A proline on a surface helix lies at the heart of this site on bacterial D,D-heptose 1,7-bisphosphate phosphatase, with nonpolar side chains beside it and acidic ones farther out.

Target sequence: MSKAVFLDRDGTLNAAVIRDERPYPPATPGELELIDGVADACAELTGAGFKLVCITNQPDIARGTQERATVDAINARLLELLALDEIVVCPHDDADDCPCRKPRPGMILDSAERLGIDLARSVTVGDRWRDVDAGHGAGTRTVFIDRGYAEQQPAAQPDLTVSDLKESIPWILASTL

The binder is a 68-residue miniprotein that lays two helices across this surface.

Starting sequence: MTPAQDYARRVSYLLDFMEEVRAKYRNAMANSSDREERRRIRRIFLRVMRYASRELRLNQRLLREALQ

This is the structural model for those sequences.
Amino acid sequence: MSKAVFLDRDGTLNAAVIRDERPYPPATPGELELIDGVADACAELTGAGFKLVCITNQPDIARGTQERATVDAINARLLELLALDEIVVCPHDDADDCPCRKPRPGMILDSAERLGIDLARSVTVGDRWRDVDAGHGAGTRTVFIDRGYAEQQPAAQPDLTVSDLKESIPWILASTL
Amino acid sequence: MTPAQDYARRVSYLLDFMEEVRAKYRNAMANSSDREERRRIRRIFLRVMRYASRELRLNQRLLREALQ
């Protein structure tokens, strides 16, 4: 079975749009900007034998505030820029009571089944409390990118807290010793 | 946090982390006699240390520049 890094999209791989101390997705593929050092960080993880799976809540689809086609176009752009093995989208809002919307672990669990991933050897990285709690609930180790958003803290204690993805790379790589 | 404070934090973290990795490496090598497993452990160690060393040097330089 393979090891993986599960990665949030907005605020982890690409820059989020910050309004009122809260993150929002880019509005178009043209607004997609990788965070500094992300491409190199992903290449290091791939070179170390990790599968890379992006897991993203996109409730704007359910809310009608962003089209599914736009989300797909942003994700296609991201796949052009990064050698990700998979991007998994939850298009639901809380009211849909789905198993996939983080902090529920459904996207992680389903990806692990499809790709033959050993979750105990895997890491979840994200900039939101939902990411940490989804990863913890799935049985991965967790990395929290603390950007100081005006939101609740993770309920589960993250295994590492950093300021960006690239800061986590030595720790993730060393986990294979 | 100022840029200088962030660079200093990253330098301090990397120095402590690299010492922890050296200790983990020594223990893993002491507990392994299989040739392929020892090569795997060494390859991982060198990859970790190369990445961490590059980040350490970058942040040390940025810290010095920020304090000028």

Every structure and binding effect here is computed, not measured. Each candidate makes one substitution in the parent, the best binder so far.

L58K changes a helix 2 leucine with no lasting target contact. It makes predicted binding much weaker. Lys58 pairs with the target's Asp36 but sits near its Lys166, whose backbone loses a hydrogen bond from binder Tyr51. Repulsion may outweigh the new salt bridge.

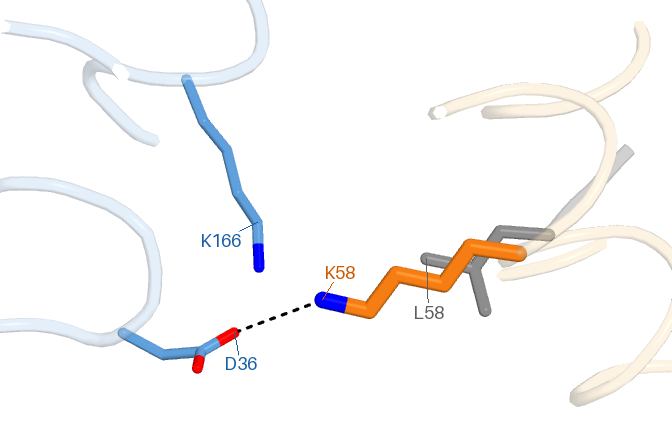
L58K, with the old side chain gray, the new one orange, and target Asp36 and Lys166 blue. Each close-up shows one of several predicted models, with close polar atoms joined by dashes; the text counts only contacts that most of the models share.

F45L replaces a helix 2 phenylalanine that grazes target Leu177. The substitution boosts predicted affinity, and this candidate becomes the parent. Leu45 has no persistent partner on the target, so the contacts leave the gain unexplained.

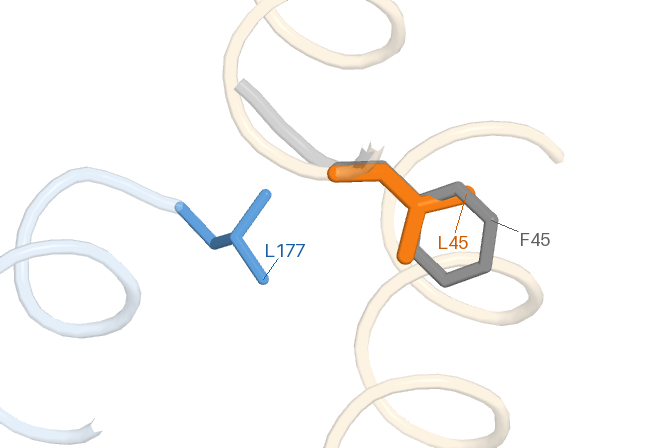
F45L beside target Leu177.

V48A trims a helix 2 valine resting on target Leu173 and Ala174. Modelled binding deteriorates sharply. Ala48 only brushes target Pro170 and Ala174, and the binder shifts. Despite new contacts elsewhere, its Arg9 and Arg10 lose their links to target Ser163, Asp164 and Glu167. In this parent, the valine's bulk seems to keep the binder in register.

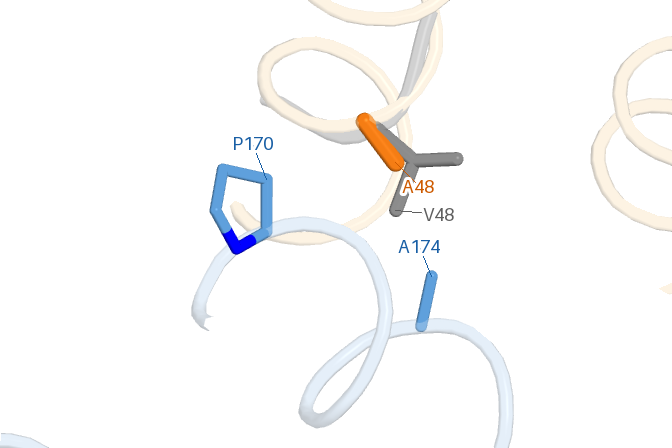
V48A with target Pro170 and Ala174, the parent overlaid on the candidate's pose.

K24Y exchanges a helix 1 lysine that lies against target Leu177. Carrying it, the modelled complex appears less stable than the parent's. Tyr24 meets the same leucine, so the contacts offer no clear cause.

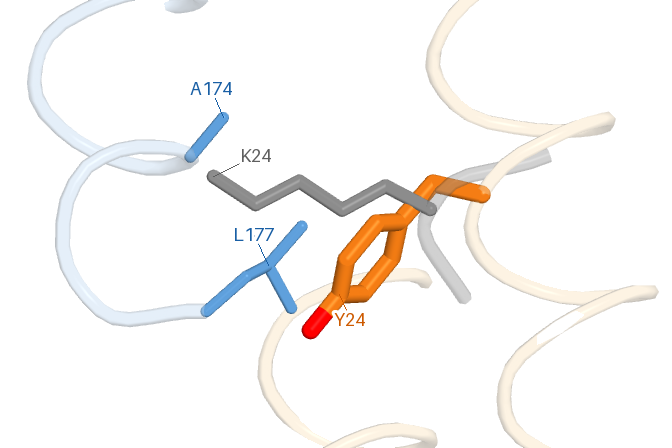
K24Y with target Ala174 and Leu177.

D16E lengthens a helix 1 aspartate that does not engage the target. It makes predicted binding essentially no different, and the parent stays. Glu16 also finds no partner and keeps the charge, which probably explains the tolerance.

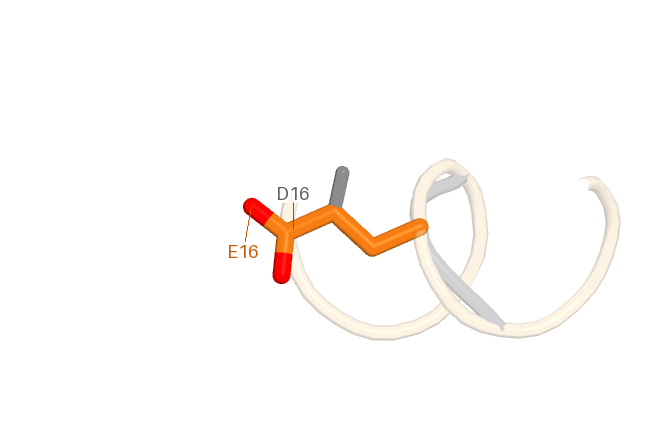
D16E, with no target residue near enough to draw.

I44K puts a charge on helix 2, where isoleucine nestles against target Thr176 and Leu177. The substitution severely compromises predicted affinity. Lys44 hydrogen-bonds to the Thr176 backbone but leaves Leu177, while binder Arg40 loses its own bond to that backbone. The lysine apparently gives up nonpolar packing just to take over a neighbour's job.

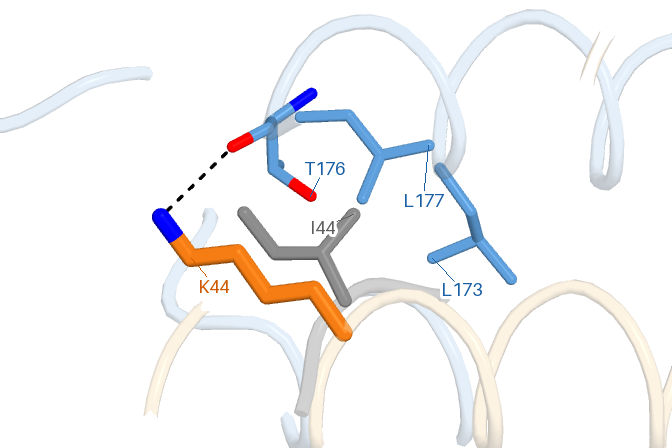
I44K among target Leu173, Thr176 and Leu177.

R47W replaces a helix 2 arginine that forms a salt bridge with the target's Glu44 and covers the target's Gly47 and Ala48. Computed binding deteriorates greatly. Trp47 hydrogen-bonds to Glu44 and reaches target Ile169, Pro170 and Leu173, but the binder moves and its Arg9 and Arg10 lose their salt bridges. Extra local packing likely cannot repay the lost charge pairs.

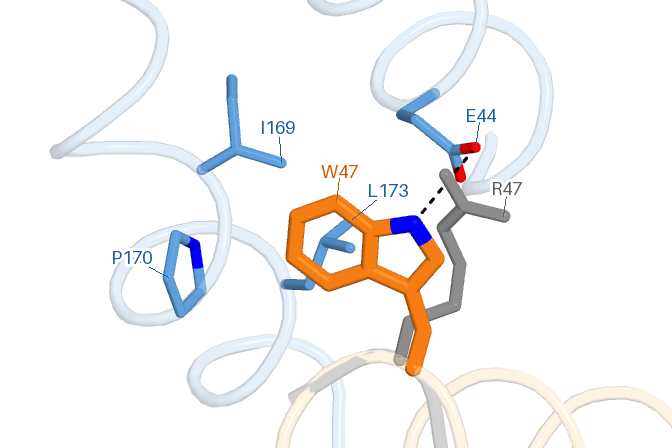
R47W with target Glu44, Ile169, Pro170 and Leu173, the parent overlaid on the candidate's pose.

I41T alters a helix 2 isoleucine at the fringe of target Leu177. With it, the predicted complex appears about as stable as before, and the parent is retained. Thr41 makes the same glancing contact, perhaps too slight for polarity to matter.

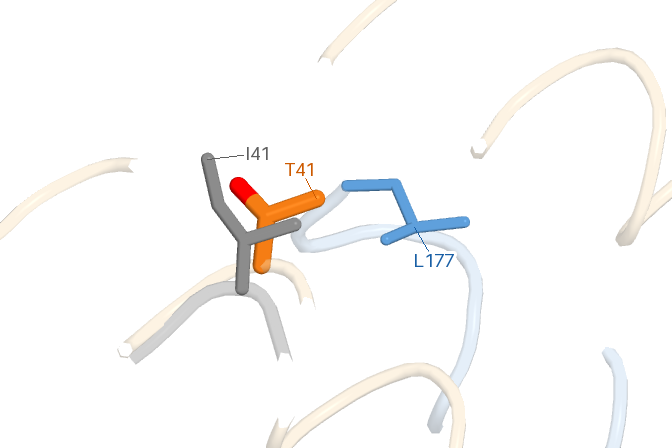
I41T beside target Leu177.

R10I removes a helix 1 arginine paired with target Asp164. It makes expected binding far weaker. Ile10 holds on to nothing on the target, suggesting that this acidic edge needs a long, positive partner.

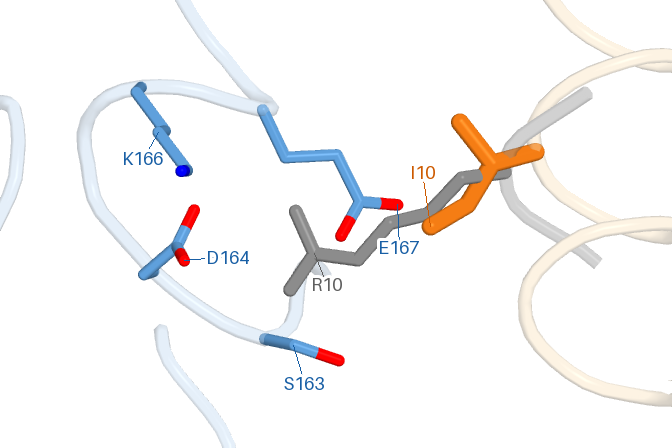
R10I with target Ser163, Asp164, Lys166 and Glu167.

V48D swaps the helix 2 valine over target Leu173 and Ala174 for an acid. The substitution heavily compromises predicted affinity. The binder can no longer be placed reliably, plausibly because a carboxylate is costly to strip of water and bury against nonpolar side chains.

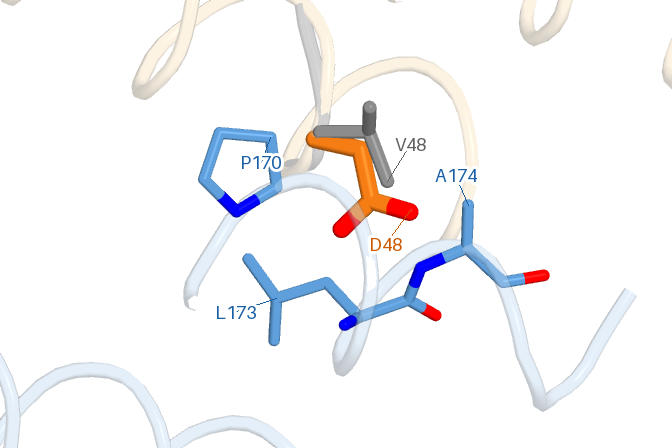
V48D laid onto the parent's pose, with target Pro170, Leu173 and Ala174.

K24I gives helix 1 a branched, nonpolar residue where lysine leans on target Leu177. Modelled binding deteriorates markedly. No dependable arrangement emerges, so there are no new contacts to interpret. As with tyrosine, losing the lysine's charge or flexibility may matter.

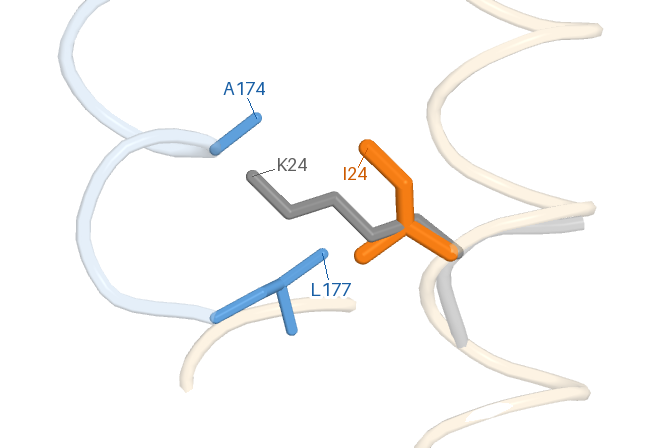
K24I laid onto the parent's pose, with target Ala174 and Leu177.

F17L shrinks a helix 1 phenylalanine that covers target Pro170, Trp171 and Ala174. Carrying it, the computed complex appears more stable, so it joins F45L in the parent. Leu17 keeps Pro170 and Trp171, while binder Tyr13 engages target Glu167 and binder Val48 reaches Pro170. The smaller side chain may let both helices settle closer.

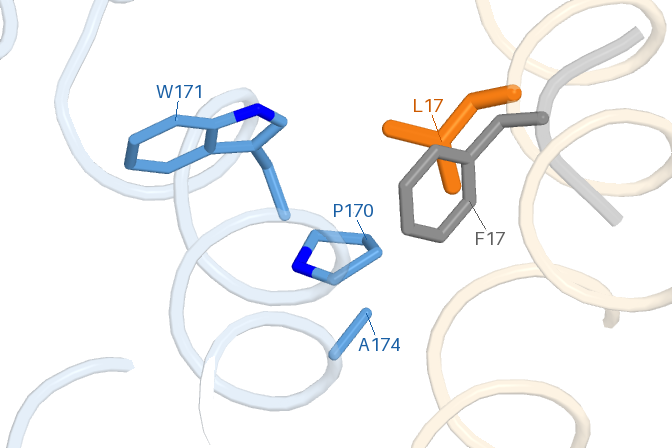
F17L against target Pro170, Trp171 and Ala174.

Y13N replaces that helix 1 tyrosine, which lies along target Glu167 and hydrogen-bonds to its backbone. Predicted binding is about the same, and the substitution is not kept. Asn13 also bonds to Glu167, though salt bridges from binder Arg10 to Glu167 and binder Arg50 to target Glu44 disappear. A polar contact may suffice here without the ring.

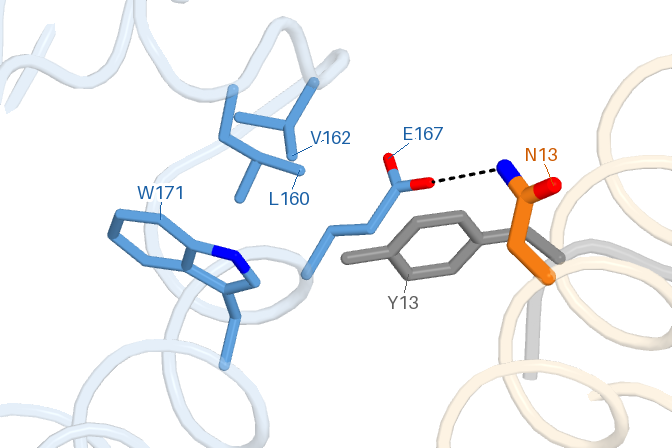
Y13N with target Leu160, Val162, Glu167 and Trp171.

N27E adds a charge on helix 1, at an asparagine with no regular target partner. The substitution leaves predicted affinity roughly unchanged and is not carried forward. Glu27 likewise stays free of the target, presumably facing water.

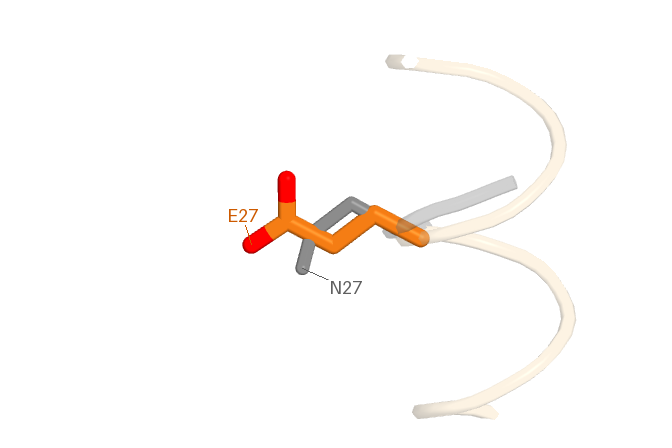
N27E, with no target residue within drawing range.

A52L enlarges a helix 2 alanine seated on target Pro170. Computed binding deteriorates steeply. Leu52 still meets the proline and other contacts form, but binder Val48 leaves it, and binder Arg9 and Arg40 lose hydrogen bonds to target Ser163 and Thr176. The added bulk probably acts as a wedge, disturbing both ends of the interface.

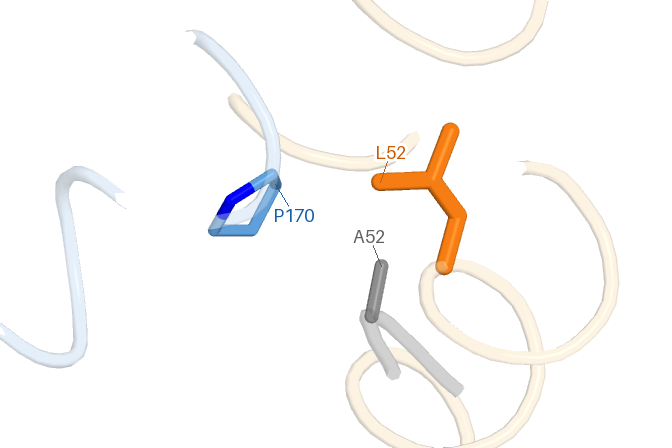
A52L against target Pro170.

K24L puts leucine in place of the helix 1 lysine, which now only skims target Leu177. With it, the modelled complex appears far less stable than the parent's. Its geometry is uncertain, as with isoleucine. Lysine seems preferred over uncharged, bulky residues, although its faint contact does not reveal why.

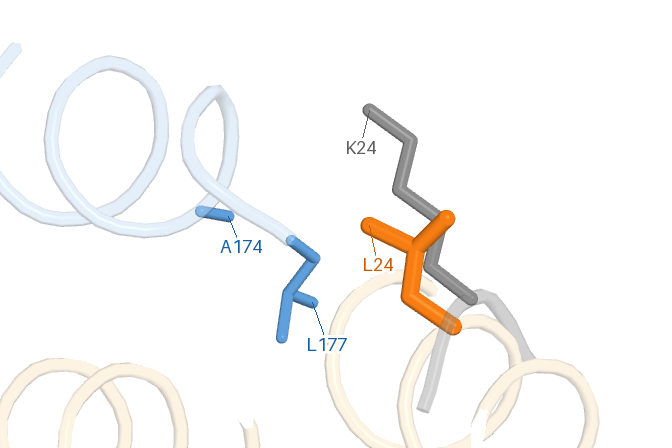
K24L laid onto the parent's pose, with target Ala174 and Leu177.

I44K returns in the Leu17 parent, whose helix 2 isoleucine still rests on target Thr176 and Leu177. It makes predicted binding much weaker. The binder docks differently, with Lys44 just grazing target Glu80. Both attempts suggest that nonpolar packing here helps anchor helix 2.

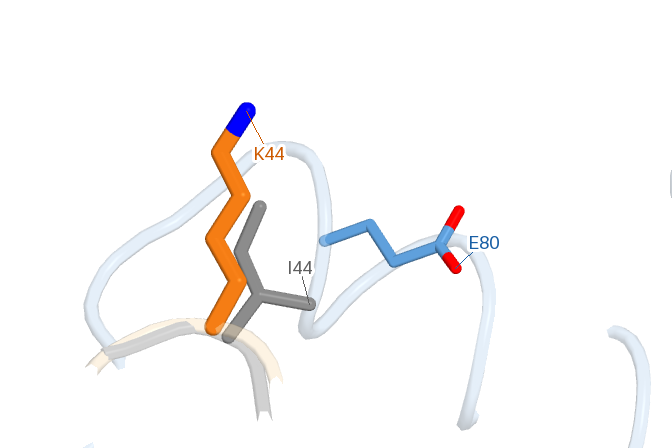
I44K with target Glu80, the parent overlaid on the candidate's pose.

V48A also returns, with the helix 2 valine now touching target Pro170, Leu173 and Ala174. The substitution boosts predicted affinity and is kept. Binder Ala48 sits on Pro170 and Leu173, binder Ala28 and Ile41 close onto target Leu177, and binder Tyr51 packs against target Lys166. Only F17L separates this parent from the one in which V48A fared so poorly. Perhaps, with the phenylalanine gone, the binder can move inward to fill the space that alanine leaves.

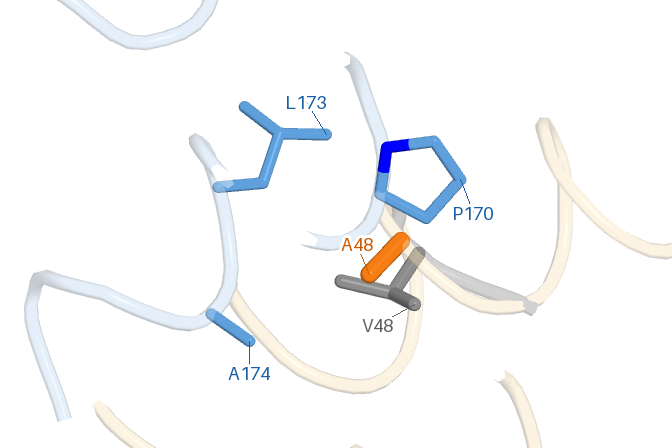
V48A with target Pro170, Leu173 and Ala174.

The best design overall carries F17L, F45L and V48A, and is predicted to bind far better than the starting binder.

Final sequence: MTPAQDYARRVSYLLDLMEEVRAKYRNAMANSSDREERRRIRRILLRAMRYASRELRLNQRLLREALQ

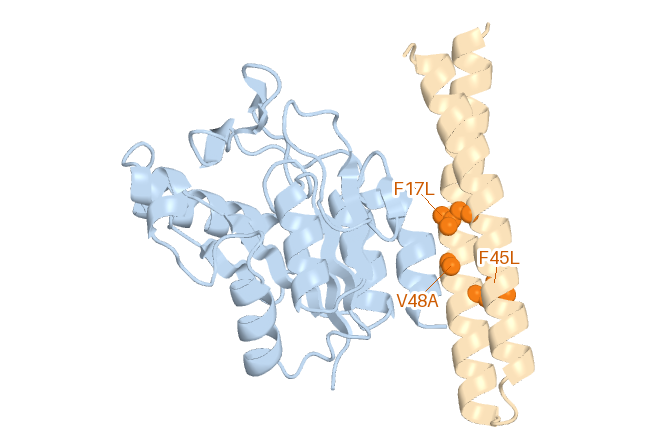
The final complex, with the target pale blue, the binder pale orange, and side chains that differ from the start as orange spheres.

Against this target, the predictions favor a compact nonpolar centre over its Pro170, Trp171 and Leu173. On the binder, that means leucine at 17, alanine at 52 and, provided Leu17 is present, alanine at 48. Binder Tyr51, never varied, also covers the proline. Binder position 44 is best kept nonpolar against target Leu177, and leucine is preferred to phenylalanine at 45.

Around that centre, the predictions favor arginines facing the target's acids: binder Arg10 with Asp164 and Glu167, and binder Arg47 with Glu44. Binder Arg9 and Arg54 make similar, untested pairs with target Glu167 and Asp40. Lysine is favored at binder position 24, while 13, 16, 27 and 41 tolerate the substitutions tried. The changes to avoid are charge on the nonpolar patch, extra bulk at 52, loss of the arginine at 10 or 47, and a lysine at 58 beside the target's Lys166.